Client: The target is a PspA/IM30 family protein from Cyanobacteriota.

Its sequence is: MKLLDYPAAIAEQQRKLLRAEQHVRRLQDVVNHLTAEIDTAIAFDTDLKNDAQRKAKRIELMKSAEYRKALANLQITQDQRAETEIDLTLLRNQFSALKLEMREAIATHELQMLDAA

The starting minibinder is: MTYEEFKREVRATAAAFRASGGRNKSAHLDRLLDLLAQSNAELPPSDERDEITDMSMDAFLAILRRQ

Where do they meet?

Consultant: On a helical surface, along target stretches R19 to E37 and A65 to Q80, faced by binder helices 2 and 3. The structures and binding effects here are a model's presumably sensible guesses, not measurements. Each mutant is made from and compared with the reference, the best design so far.

Client: What does D34N/R65Y do?

Consultant: Predicted binding is about the same, so the reference stays. On helix 2, N34 trades a salt bridge with target K69 for a hydrogen bond. On helix 3, R65 has no steady partner, whereas Y65 packs against target H33 and hydrogen-bonds to it. Binder S26 loses its hydrogen bond to target E66; gains and losses may cancel.

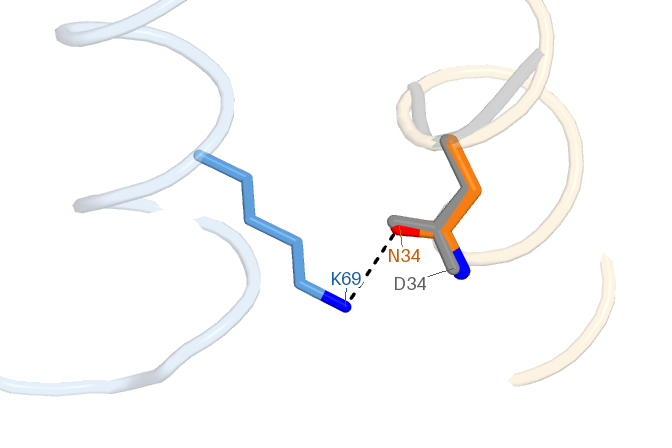
D34N beside target K69, with the old side chain gray, the new one orange and target residues blue. The close-ups each come from a single predicted structure, whose polar contacts are dashed; a bond that most other predictions lack is treated as absent in the text.

Client: And A37L/T53S?

Consultant: It is predicted to bind far worse and is dropped. In the reference, A37 on helix 2 makes a backbone hydrogen bond with target N73, and T53 on helix 3 rests against target H23. The mutant cannot be placed reliably, so crowding by the larger leucine is only a guess.

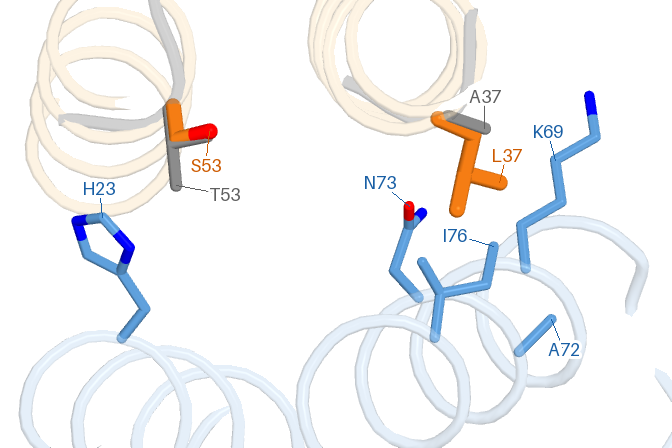
A37L/T53S laid onto the earlier pose, near target H23, N73 and I76.

Client: How about L29M/T53N?

Consultant: This pair is predicted to bind better and becomes the reference. Where L29 on helix 2 packs against target E66, M29 only grazes target L34 and E66, and N53 keeps just a light touch on target H23. Binder M57 exchanges target V30 for H23, and binder K25 loses its salt bridge to target E37. These contacts do not explain the gain.

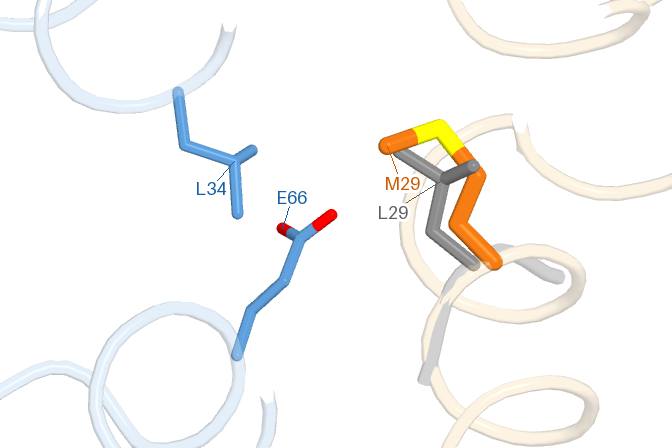
L29M with target L34 and E66.

Client: What happens with D47E/D54Q?

Consultant: The modelled interaction gets much weaker, with no dependable pose, and neither helix 3 mutation is kept. D47 has no steady contact in this reference, but D54 hydrogen-bonds to target H23 and forms a salt bridge with target R26. Losing that charge is the likelier cause.

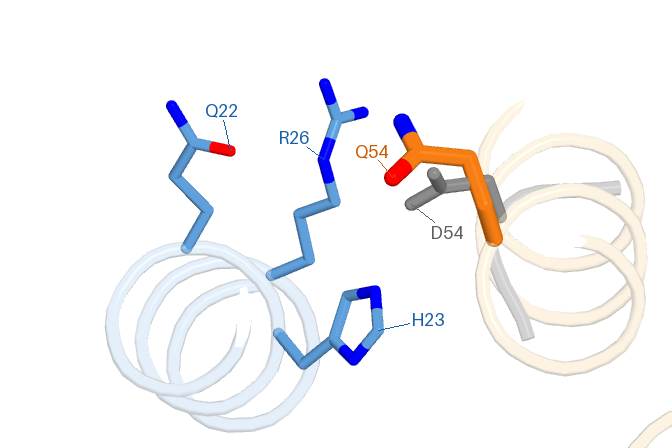
D54Q with target Q22, H23 and R26.

Client: What about D30V?

Consultant: It is predicted to bind far more tightly and is carried forward. D30 on helix 2 packs against target K69 and forms a salt bridge with it. Valine gives up the bridge but nestles against target A65, E66 and K69, suggesting that alanine and the carbon stretches of those charged side chains suit a nonpolar partner. Binder D34 also gains packing against target K69, and binder N40 against target Q80.

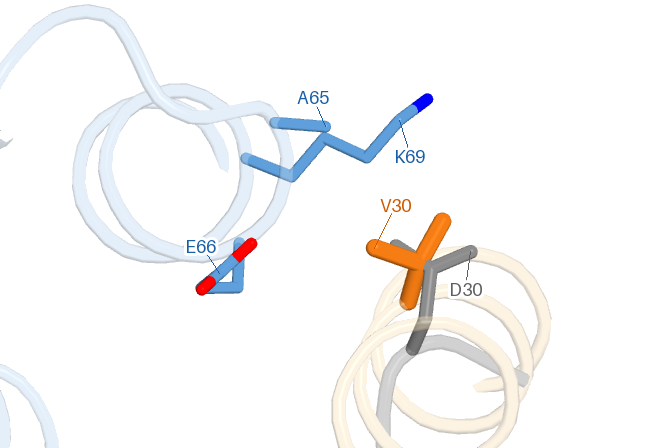
D30V with target A65, E66 and K69.

Client: And D34E/D50V?

Consultant: That is computed to be strongly unfavorable, so the reference stands. Binder D34 pairs with target K69, while D50 on helix 3 pairs with target R19 and lies against target H23. Glutamate keeps its charge and valine has none, which casts suspicion on D50V, but the mutant's placement is too uncertain to tell.

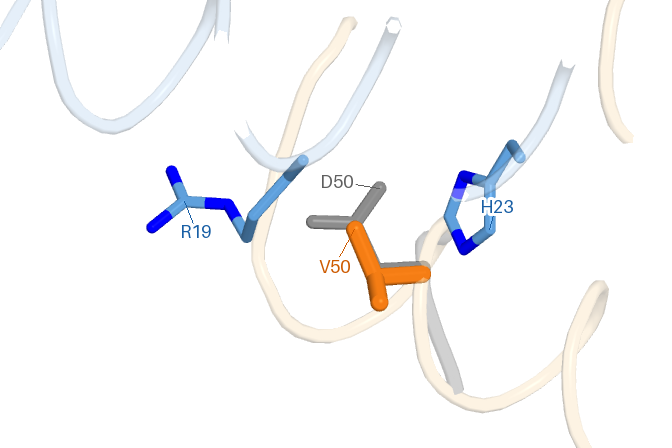
D50V laid onto the earlier pose, beside target R19 and H23.

Client: How does E48D/D54S fare?

Consultant: Predicted binding is much weaker, and the mutant is set aside. Position 48 on helix 3 has no steady contact either way. S54 merely brushes target H23 and R26, without aspartate's hydrogen bond and salt bridge, and binder N40, D50 and L64 lose some packing. This again suggests that the charge at 54 matters, although neither mutant isolates it.

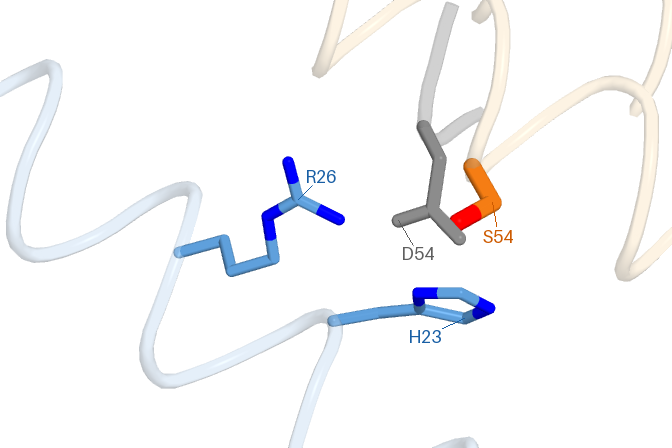
D54S with target H23 and R26.

Client: What of M57G/L64S?

Consultant: It is predicted to bind far more weakly and is not kept. Along helix 3, M57 covers target H23, R26 and L27, and L64 covers target H33, L34 and E37. No trustworthy pose emerges, but such small replacements would remove much of that packing, and glycine may loosen the helix.

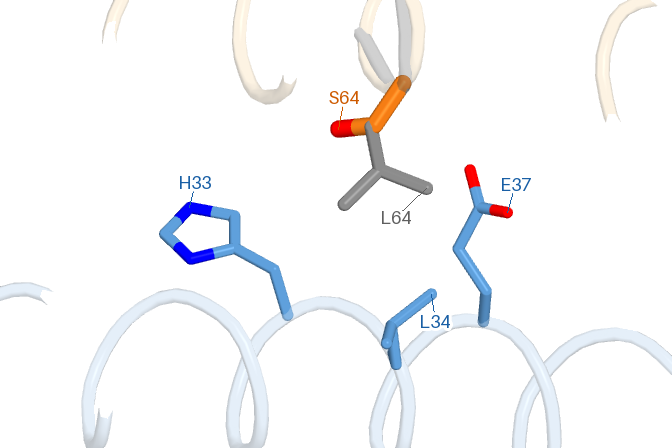
L64S laid onto the earlier pose, near target H33, L34 and E37.

Client: And N40Y/L61K?

Consultant: The modelled interaction gets far weaker, leaving the reference unchanged. N40 on helix 2 lies against target Q80, and L61 on helix 3 against target V30. Tyrosine may be too bulky, or lysine's charge may suit a valine neighbor poorly; without a reliable pose, both remain guesses.

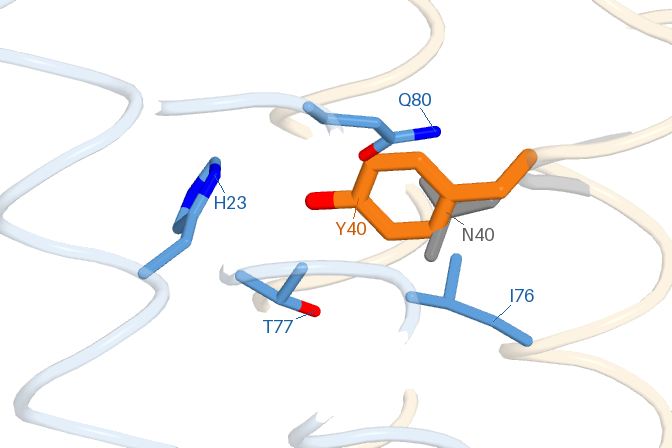
N40Y laid onto the earlier pose, with target H23, I76, T77 and Q80.

Client: What does L33A/R65E give?

Consultant: It is predicted to bind much worse and is discarded. L33 on helix 2 fits against target E66, K69 and A70; alanine retains only the backbone hydrogen bond to target N73. E65 loses arginine's faint contact with target H33, and binder M29, N40 and F60 shed packing too. The missing leucine bulk is plausibly the main cost.

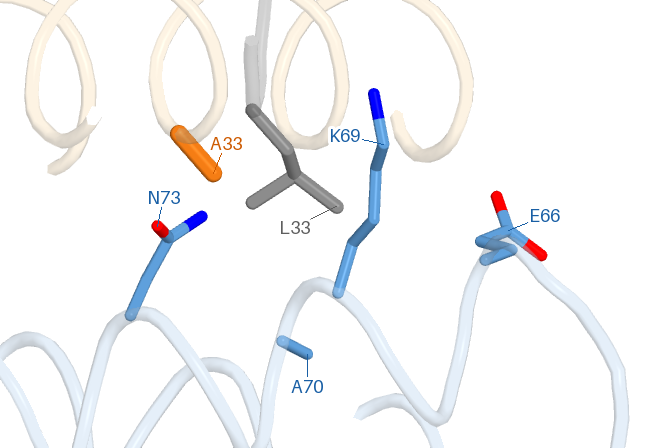
L33A with target E66, K69, A70 and N73.

Client: How about L64I?

Consultant: Predicted binding is essentially unchanged, and L64 stays. Both side chains contact target H33, L34 and E37, so this spot seems to accept either hydrophobic shape.

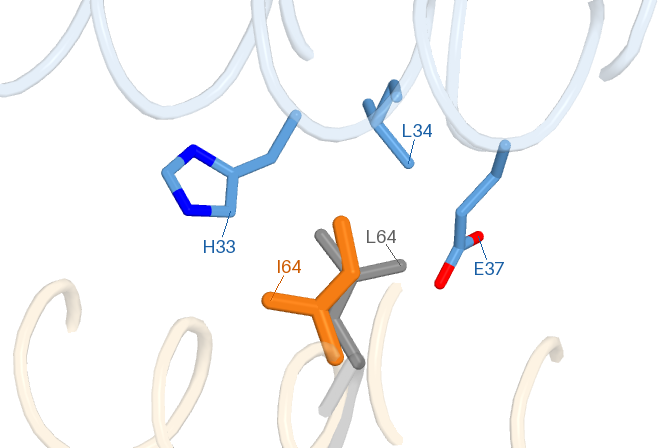
L64I with target H33, L34 and E37.

Client: And L33S?

Consultant: This mutation is computed to be highly unfavorable, so leucine remains. Serine loses the packing against target E66, K69 and A70, instead touching target L27 and N73 and hydrogen-bonding to the latter. The pose shifts: binder S26 and M29 leave target E66 for the stretch from V30 to E37, and binder V30 leaves target A65. Leucine apparently holds helix 2 in place.

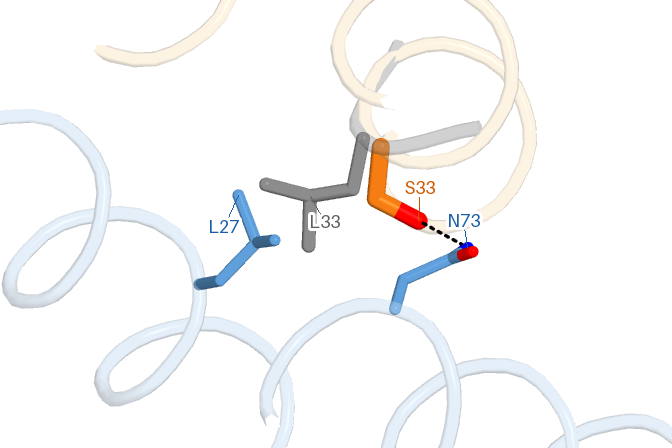
L33S with target L27 and N73, the old binder laid onto the new pose.

Client: What happens with M29L/F60L?

Consultant: Predicted binding is stronger, making this the reference. Position 29 returns to leucine, which only skims target L34 and E66, where methionine packs against E66. On helix 3, L60 keeps phenylalanine's contact with target V30 but not L34. Binder L61 gains target D29, binder L64 exchanges target E37 for V30, and binder D54 adds a backbone hydrogen bond with target R26. The smaller residue at 60 may let helix 3 settle closer, though neither mutation can be credited alone.

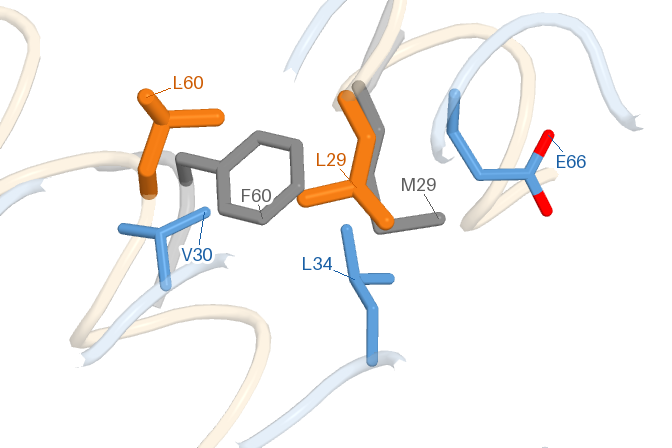
M29L/F60L with target V30, L34 and E66.

Client: What about S20A/D58S?

Consultant: It is predicted to bind about equally well and is not adopted. Position 20 on helix 1 has no steady contact before or after. On helix 3, S58 replaces a salt bridge to target R26 with a hydrogen bond, while binder D47 gains a salt bridge to target R19, perhaps compensating.

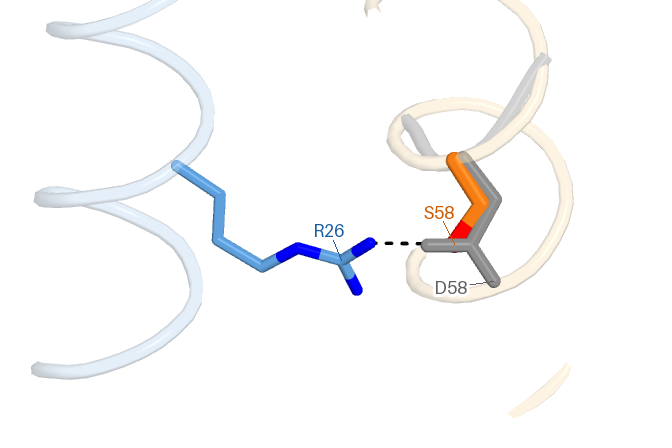
D58S with target R26.

Client: And N53Y/M57L?

Consultant: The modelled interaction hardly changes, so the reference holds. N53 scarcely reaches target H23, whereas Y53 packs against target H23 and T77 and hydrogen-bonds to T77 and Q80. L57 preserves methionine's contacts with target H23, R26 and L27, but binder D54 loses its backbone hydrogen bond with R26. Added contacts need not strengthen predicted binding.

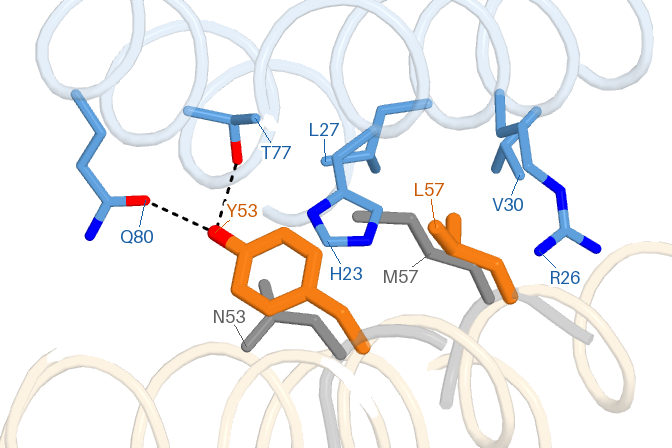
N53Y/M57L with target H23, R26, L27, V30, T77 and Q80.

Client: How does L33V/L60Q do?

Consultant: It is predicted to bind far worse and is dropped, with no credible pose. Valine may fall short of leucine's reach to target E66, K69 and A70, and glutamine would put a polar group where L60 meets target V30. Either could be responsible.

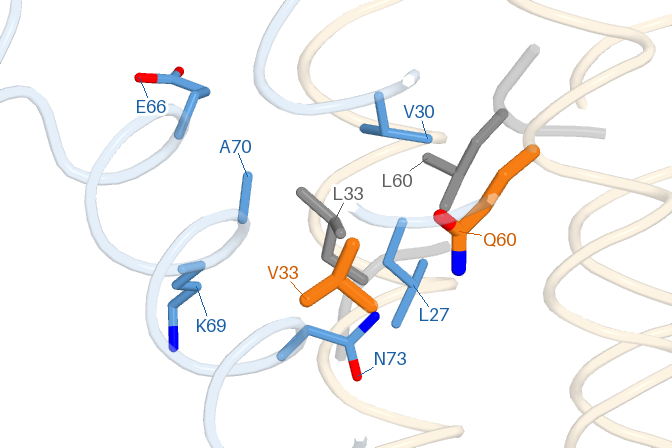
L33V/L60Q with target L27, V30, E66, K69, A70 and N73.

Client: Which design ranks highest overall?

Consultant: The one carrying D30V/T53N/F60L, which is predicted to bind far better than the start.

Its sequence is: MTYEEFKREVRATAAAFRASGGRNKSAHLVRLLDLLAQSNAELPPSDERDEINDMSMDALLAILRRQ

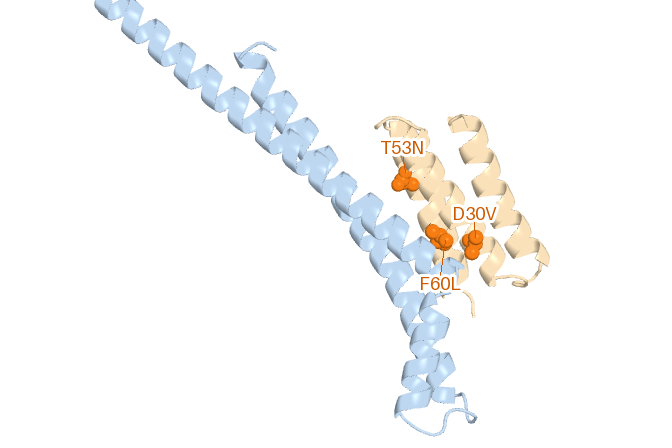
The whole final complex, target pale blue and binder pale orange, with side chains that differ from the start as orange spheres.

Client: So what does this target want from a binder?

Consultant: On helix 2, the predictions favor nonpolar side chains against target A65, E66, K69 and A70: valine at binder position 30 and leucine at 33, each supported by a single mutation. Around them, binder K25, S26, D34 and N40 supply polar contacts.

On helix 3, they favor aspartates at 50 and 54, facing target R19 and R26, then hydrophobic residues at 57, 60, 61 and 64 along target H23 to L34, though most of that evidence comes from paired mutations. The best design has leucine at 60, and isoleucine serves about as well as leucine at 64. The binder's charges at 34 and 58 appear more dispensable.

The predictions argue against shrinking binder L33 and, less certainly, against neutralizing D50 or D54, adding bulk at 37 or 40, or putting glycine or polar residues in the hydrophobic strip of helix 3.